Tuning a nanobody against a DUF3194 protein

The target is a DUF3194 domain-containing protein from the Asgard group, possibly a single domain of it: MNTMARVTEIGLPQLTEEDIERLTEQCEEEITRFIFQMVPQKSIAELNVVCTLDLSDVLTLDVDLDITQKYDTGHSLDEILEQAAAHGQDWLERRLMEMKNK

The starting binder is a nanobody: QVQLQESGGGLVQAGGSLRLSCAASGTFLFVLLMGWYRQAPGKERELVAGIDRDGGLKYADSVKGRFTISRDNAKNTVYLQMNSLKPEDTAVYYCAVELLSANSDGGSKDYWGQGTQVTVSS

In silico complex, binder last:
């Protein structure tokens, strides 16, 4: 089954403001979980994960990530944050397809 | 607001190379197709190269083997490497993205950049 062709035919699920708030919060949680798997949590001084889901003619996701460490652990934080944002995007797309396919 | 910004255009001699980049002003969901179109004076806009969501590549016959499209999914950025350029490649090159419409009944919506001029001198 071609998932993209099917999504184009039936579209996205109808989303209420409650749905948007819930999905946004869940996306932030997923991104945070991904970051904790990649960066030692005890090394983290500040972590801000903010998602903004905008519903207009199209659905867009803005991910604002900021991290500081107490000490250097040798990790490439910029690369990890890029991967974390991509993870959140992928998770959200899958979640939305699941909601429509019910 | 969906915005696309092309860069990398310019003047080059035949046989030369250019690399175009298209930067999006955010992260898009459900990208169906992203790629490059071109329009020469007095001609219709035509697809040059595109990448669909599954990674399928499309090229105009006139550029196959010379142009290569690639994509950075994490940044919704698409690149066009143009080699062995010919005067016939002279055109305004547009980045474009097709996104799934938020309408629950389906459909898609196209978004376009402002265009970047590519001029290939003989």
């Amino acid at each position: 089954m071609n998932t993209m062709a099917r999504v184009t035919e039936i579209g996205l699920p109808q989303l209420t403001e409650e749905d948007i708030e819930r999905l946004t919060e869940q996306c932030e949680e997923e991104i945070t979980r991904f970051i904790f798997q990649m960066v030692p949590q005890k090394s983290i001084a500040e972590l801000n994960v903010v998602c903004t889901l905008d519903l207009s003619d199209v659905l867009t996701l803005d991910v604002d990530l900021d991290i500081t460490q107490k000490y250097d652990t040798g990790h490439s934080l910029d690369e990890i944050l890029e991967q974390a944002a991509a993870h959140g995007q992928d998770w959200l797309e899958r979640r939305l397809m699941e909601m429509k396919n019910k | 607001q969906v915005q696309l910004q092309e860069s990398g255009g310019g003047l080059v001699q035949a046989g030369g190379s250019l690399r175009l980049s298209c930067a999006a002003s955010g992260t898009f969901l459900f990208v169906l197709l992203m790629g490059w179109y071109r329009q020469a004076p007095g001609k219709e806009r035509e697809l040059v190269a595109g990448i669909d969501r599954d990674g399928g590549l499309k090229y105009a016959d006139s550029v196959k083997g010379r142009f290569t499209i690639s994509r950075d999914n994490a940044k919704n950025t698409v690149y066009l490497q143009m080699n062995s350029l010919k005067p016939e490649d002279t055109a305004v090159y547009y980045c474009a993205v097709e996104l799934l419409s938020a309408n629950s009944d389906g459909g898609s919506k196209d978004y376009w950049g402002q265009g970047t001029q590519v001029t290939v001198s003989s």

Residues are numbered sequentially along each chain, with no antibody numbering scheme. All structures and effects here come from a predictive model, and real binding may differ.

The site combines helix, strand and loop. On the target, Leu59 and Leu61 lie on a strand, while a helix presents hydrophobic Leu92, Leu96 and Met97 alongside acidic Glu93. Met4, Val7 and Leu12 add nonpolar surface from the start of the chain, and a loop carries Asp57 and Val58.

In the starting nanobody's CDR1 loop, Thr27 forms a backbone hydrogen bond with target Leu61, while Leu29 and Phe30 rest against the target's leucines. Arg53 in CDR2 makes a salt bridge with target Glu93. CDR3 covers target Val58 with Leu99, Ala102 and Tyr111, and reaches target Val7 and Leu12 with Leu100. Each mutant is built from and compared with the best design so far, called the template.

The first mutant combines D52Q and S101R, and the calculation favors it. Binder position 52 has no lasting contact with the target as either aspartate or glutamine. Arg101, like the serine before it, only grazes target Leu12, Asp57 and Val58, although nearby binder Asn103 gains a backbone hydrogen bond with Leu12. Both replacements make the binder more positive, which may suit an acidic target, but their effects cannot be separated. This mutant becomes the template.

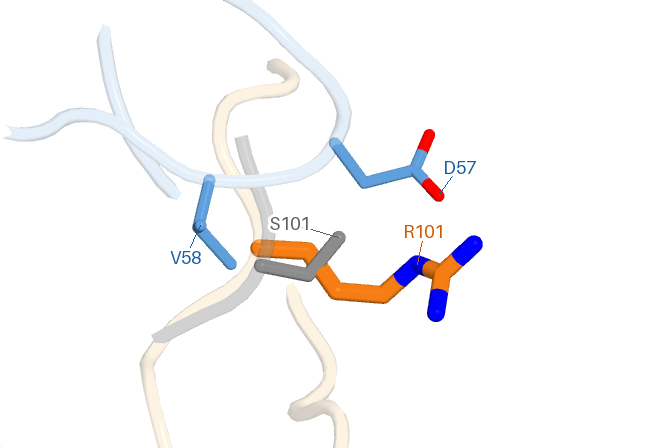
S101R near target Asp57 and Val58, with the old side chain in gray, the new one in orange and target residues in blue. Throughout, dashed lines are the polar contacts of just the one model drawn; the text follows the consensus of the predictions, so the two can differ.

With R101L, S104D and S108T, all in CDR3, predicted affinity falls. Leu101 and Asp104 stay at the fringe of the interface, and Thr108 begins to brush target Thr8. Binder Phe30 and Ala102 even gain contact with target Leu59, so packing does not explain the loss. Removing a positive charge and adding a negative one may be the cost. The template stays.

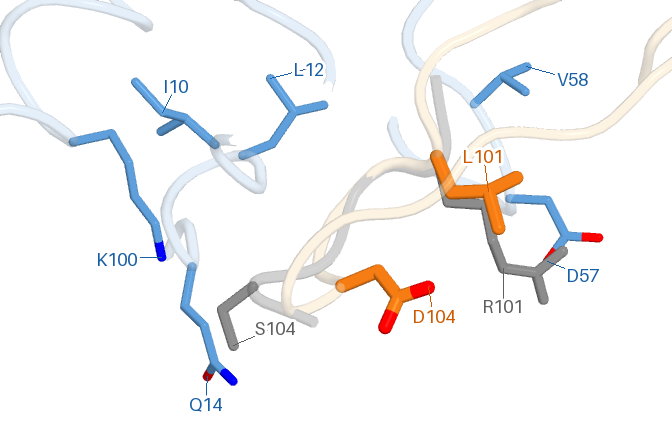
S104D and R101L with target Ile10, Leu12, Gln14, Asp57, Val58 and Lys100.

Pairing S104G with G106N gives a predicted loss. Before and after, both positions make only light contact with the target stretch from Thr8 to Gln14. The clearer changes lie elsewhere: binder Leu100 picks up target Gly11, but Phe30, Leu32 and Arg53 all let go of target Met4. Losing that packing may outweigh the gain, and the mutant is set aside.

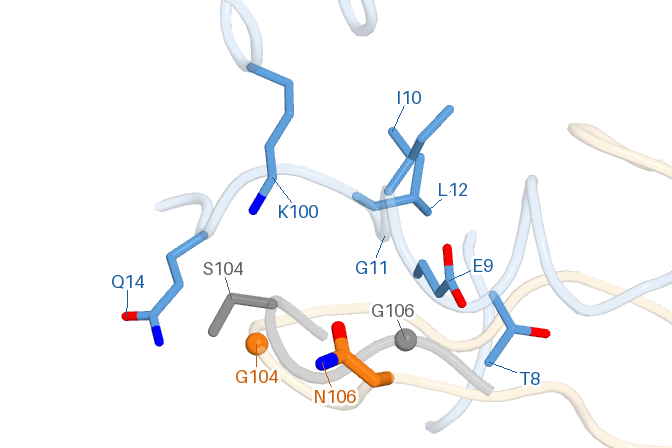
S104G and G106N beside target Thr8 through Leu12, Gln14 and Lys100.

The mutant carrying T27L, L29R and Y111F is strongly disfavored by the calculation. In the template, Thr27 bonds to the backbone of target Leu61, Tyr111 leans on target Val58, and Leu29 nestles among target Leu59, Leu61 and Leu92. The mutant cannot be placed reliably, so its contacts are unknown. A charged arginine among those leucines is a plausible cause, though it is not tested alone.

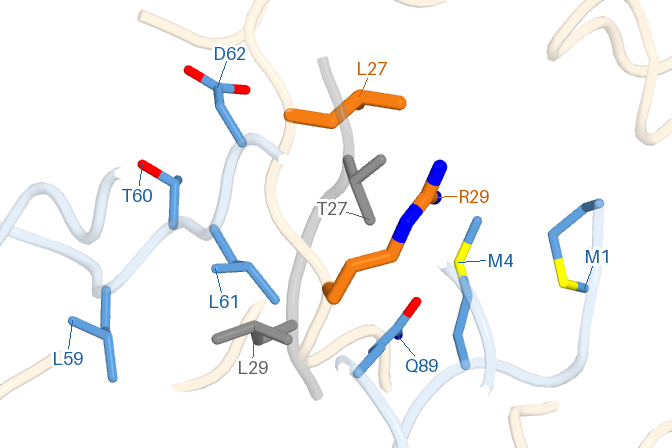
L29R and T27L with target Met4, Gln89 and the stretch from Leu59 to Asp62.

Next come L100V and G106W, and predicted affinity falls sharply. The template's Leu100 reaches target Met4, Val7, Thr8 and Leu12, while Gly106 skims Thr8, Ile10 and Gly11. No dependable complex emerges for the mutant. Valine may be too short to span the patch, or a bulky tryptophan may not fit where glycine lets the loop turn.

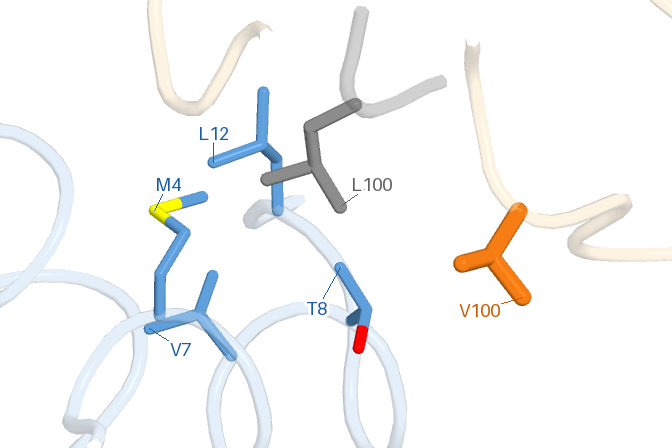
L100V, overlaid on the template's pose, with target Met4, Val7, Thr8 and Leu12.

L29S together with L99A brings a large predicted loss. These replacements shrink the binder leucine that sits among target Leu59, Leu61 and Leu92, and the one that covers target Val58. The model settles on no clear arrangement, probably because too much hydrophobic surface has gone from CDR1 and CDR3 at once.

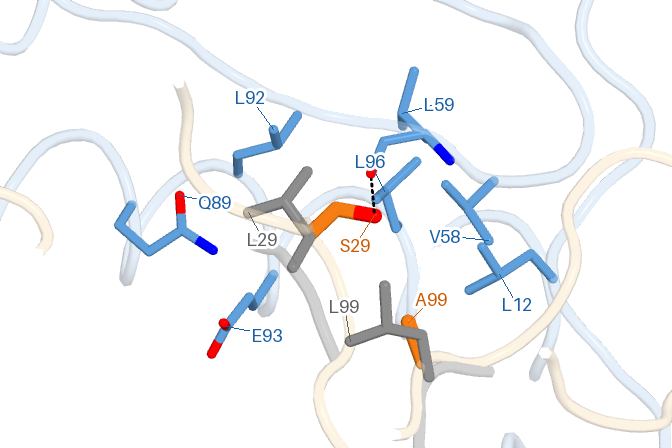
L29S and L99A with target residues including Val58, Leu59, Leu92 and Leu96.

For R101N with D105F, the predicted loss is again large. In the template, Arg101 lightly touches target Leu12, Asp57 and Val58, and Asp105 just reaches target Glu9 and Ile10. Such marginal contacts do not explain why the mutant lacks a convincing pose. A changed CDR3 shape is one possibility.

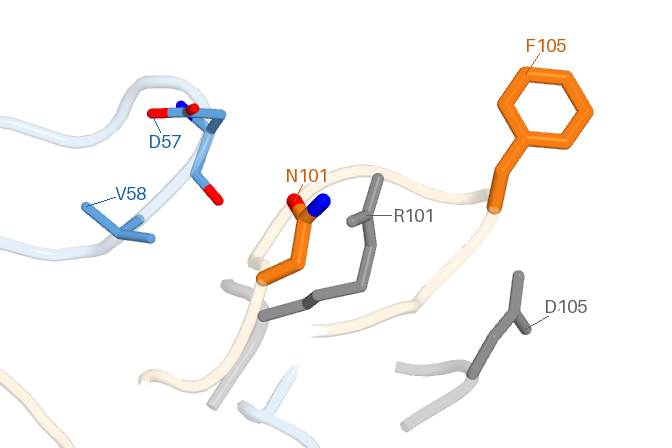
R101N and D105F with target Asp57 and Val58.

The calculation strongly disfavors L32M with R53H. Both original residues lie against target Met4, and Arg53 also pairs with target Glu93. Histidine is shorter and mostly uncharged at neutral pH, so it would be unlikely to keep that salt bridge. This remains an inference, since the mutant's placement is uncertain and Met32 could contribute.

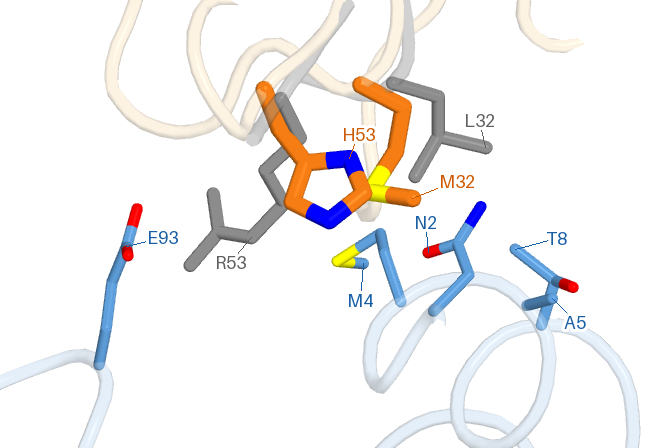
R53H and L32M, overlaid on the template's pose, with target Asn2, Met4, Ala5, Thr8 and Glu93.

Combining T27L, N103Y and D105P makes predicted affinity fall steeply. Leu27 keeps the backbone bond with target Leu61 and trades contact with Gln89 for Leu61 and Val63. Tyr103 rests on target Leu55, but the backbone bond that Asn103 makes with target Leu12 is gone. Pro105 stays peripheral, though it may constrain the loop. Binder Asp72 also comes close to the like-charged target Glu82. Repulsion and a rearranged CDR3 could each offset the new packing.

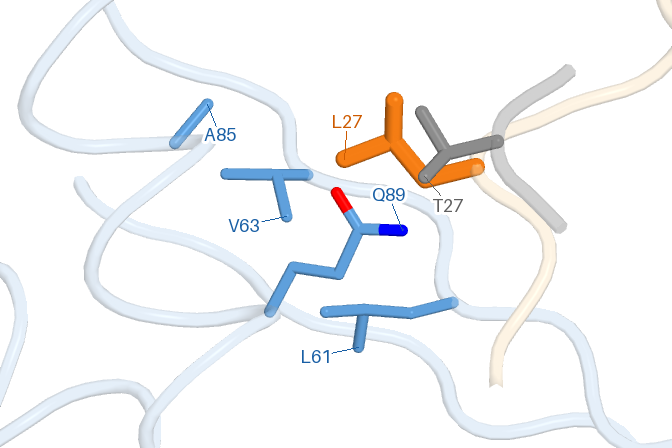
T27L with target Leu61, Val63, Ala85 and Gln89.

A mutant with F30S, L32M and L100D shows a large predicted loss. The template's Phe30 lies against target Met4, Leu12, Glu93, Leu96 and Met97, with Leu32 also on Met4 and Leu100 on the patch around Val7 and Leu12. The mutant has no trustworthy pose. Serine would leave much of this surface uncovered, and aspartate would bring a charge to a nonpolar spot, so either could be responsible.

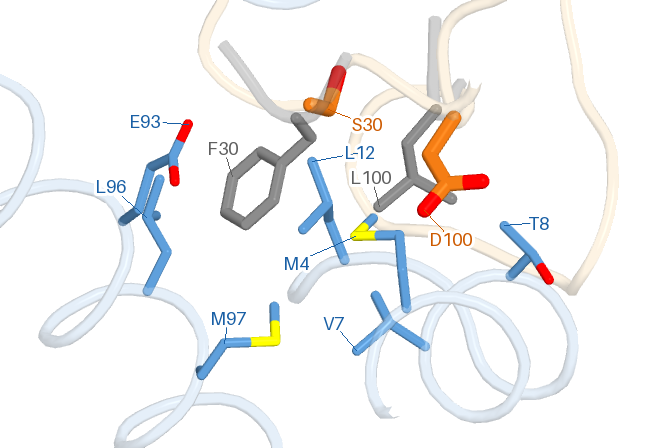
F30S and L100D, overlaid on the template's pose, with target residues including Met4, Val7, Leu12, Leu96 and Met97.

With L99V, S104G and G106N, predicted affinity rises. Val99 sits on target Val58 as leucine did, and Gly104 and Asn106 remain at the edge, near the target loop from Ile10 to Gln14. Elsewhere, binder Val2 gains contact with target Thr60, and binder Phe28 with Val58. In exchange, Phe28 and Asn103 lose their hydrogen bonds to target Gln89 and Leu12 respectively, and Leu100 leaves target Thr8.

S104G and G106N alone are disfavored on this same template, so L99V makes the difference in their company. Its smaller side chain may let the binder settle differently around target Val58. All three replacements enter the new template.

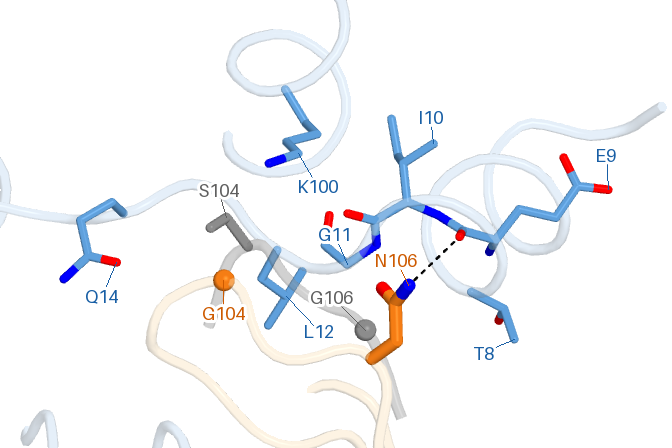
S104G and G106N with target Thr8 through Leu12, Gln14 and Lys100.

R53N, G104A and N106Y are heavily disfavored by the calculation, and the mutant's position on the target is unresolved. Neutral, short asparagine cannot reproduce Arg53's salt bridge with target Glu93 and may not reach Met4, echoing the histidine mutant. Gly104 and Asn106 only skim the target loop around Gly11 and Leu12, but added bulk there might also disturb CDR3.

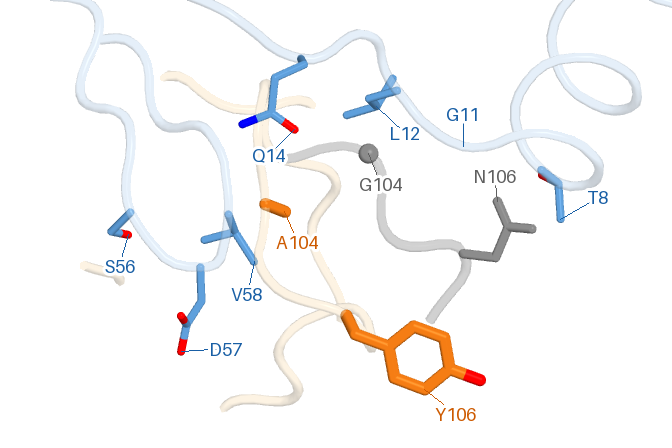
N106Y and G104A, overlaid on the template's pose, with target Thr8, Gly11, Leu12, Gln14 and Ser56 through Val58.

The neighboring CDR1 replacements F28L and L29Y produce a large predicted loss. In the template, Phe28 covers target Val58 and Thr60. Leu29 bonds to the backbone of target Leu59 and fits among Leu59, Leu61, Gln89, Leu92 and Glu93. No reliable complex shows what replaces these contacts, but tyrosine may be too large for that space, and Leu28 offers less surface than an aromatic ring.

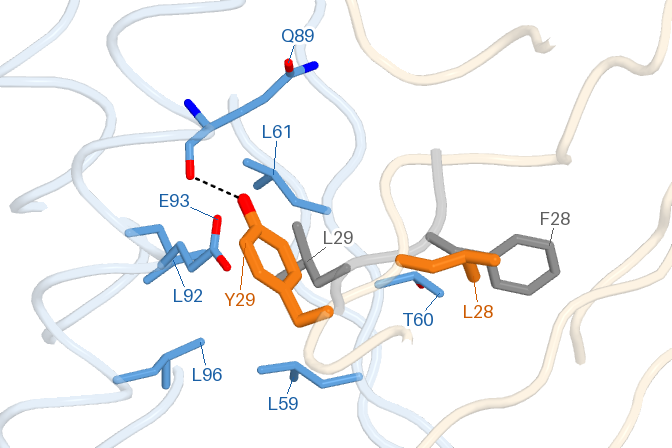
L29Y and F28L with target Leu59 through Leu61, Gln89, Leu92, Glu93 and Leu96.

After L100K and D105E, predicted affinity falls a long way, and the model cannot dock the binder with confidence. Asp105 hardly meets target Gly11, and glutamate preserves its charge. The likelier cause is Lys100, which puts a charge where leucine covers target Val7 and Leu12. Valine, aspartate and lysine at this position have now all appeared in strongly disfavored mutants.

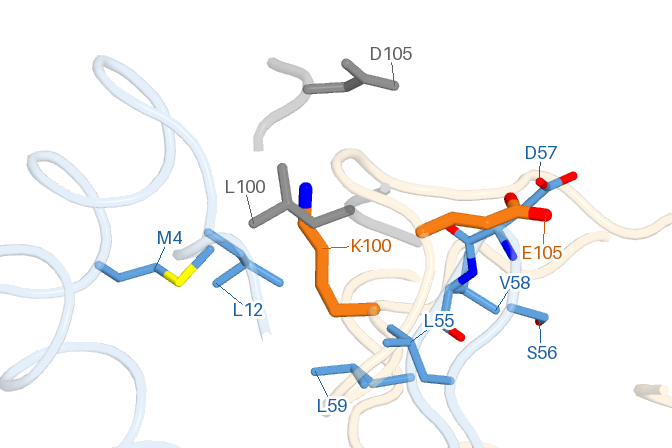
L100K and D105E, overlaid on the template's pose, with target Met4, Leu12 and Leu55 through Leu59.

V99M plus A102H is a large predicted loss. Met99 still touches target Val58. His102 keeps alanine's contact with Val58 and backbone bond with target Asp57, while adding packing against Leu55, Asp57 and Leu59 and a hydrogen bond to the Ser56 backbone. However, the whole binder shifts. Its Phe28 regains the bond to target Gln89 and Phe30 reaches Leu59, but Val2, Phe28 and Leu29 lose their packing against target Thr60, Val58 and Gln89 respectively. The larger side chains seem to win local contacts at the expense of the overall fit.

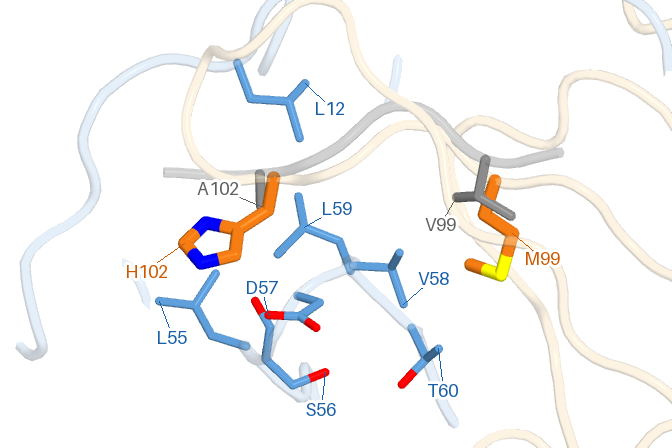
A102H and V99M with target Leu12 and Leu55 through Thr60.

F30L with Y111F leaves predicted affinity about unchanged. Leu30 keeps phenylalanine's contacts with target Leu12, Glu93, Leu96 and Met97, including the hydrogen bond from its backbone to Glu93. Phe111 rests on target Val58 just as tyrosine does. This suggests that neither the ring at position 30 nor the hydroxyl at 111 is essential. With no clear gain, the template stays.

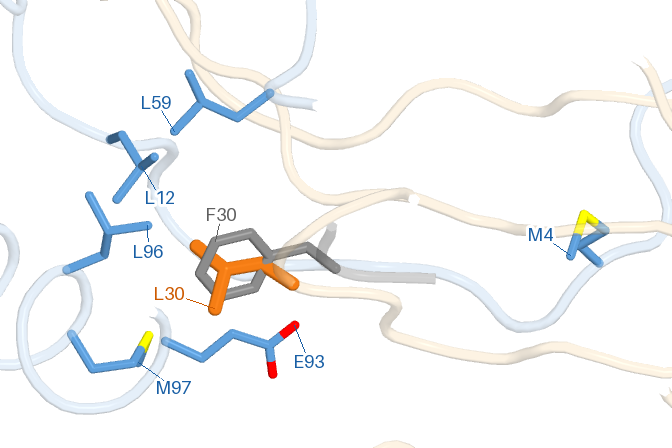
F30L with target Met4, Leu12, Leu59, Glu93, Leu96 and Met97.

When F30L is joined by R53H and R101I, the calculation strongly disfavors the mutant and finds no credible pose. Leu30 is tolerated in the previous mutant, which points toward the arginines. In the template, Arg53 pairs with target Glu93, and Arg101 now pairs with target Asp57. Histidine and isoleucine would probably forfeit both salt bridges.

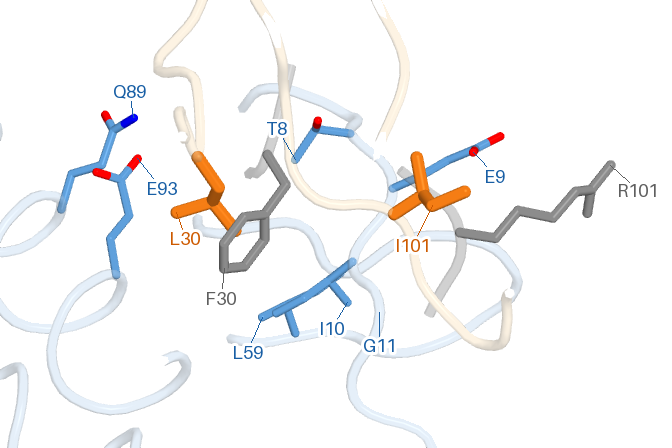
F30L and R101I with target Thr8 through Gly11, Leu59, Gln89 and Glu93.

The best design overall carries D52Q, L99V, S101R, S104G and G106N. It shows a large predicted gain over the starting nanobody, with moderate confidence in the modelled interface.

Its sequence is: QVQLQESGGGLVQAGGSLRLSCAASGTFLFVLLMGWYRQAPGKERELVAGIQRDGGLKYADSVKGRFTISRDNAKNTVYLQMNSLKPEDTAVYYCAVEVLRANGDNGSKDYWGQGTQVTVSS

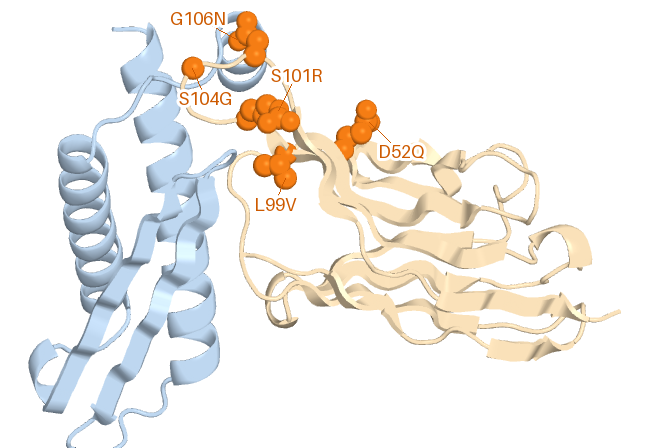
The whole final complex, with the target in pale blue, the binder in pale orange and side chains that differ from the start as orange spheres.

The predictions favor a binder that covers this target's hydrophobic patches with nonpolar side chains of matching size. Leu29 fits between the target's strand and helix, phenylalanine or leucine at position 30 covers target Leu12, Leu96 and Met97, and Leu100 meets target Val7 and Leu12. Around target Val58, the favored arrangement has compact Val99 and Ala102 with aromatic rings at 28 and 111, accompanied by Gly104 and Asn106 further along CDR3. Backbone hydrogen bonds from binder positions 27, 29 and 102 tie the loops to target Leu61, Leu59 and Asp57.

They also favor positive charge facing the target's acids, with Arg53 at Glu93, and Arg101 and Lys109 at Asp57. Because the replacements come in groups, most single-position lessons are inferences. On that evidence, the changes to avoid are charged or small polar residues in the hydrophobic patches, a shorter side chain at 100, extra bulk at 29, 99 or 102, and loss of the arginines at 53 and 101.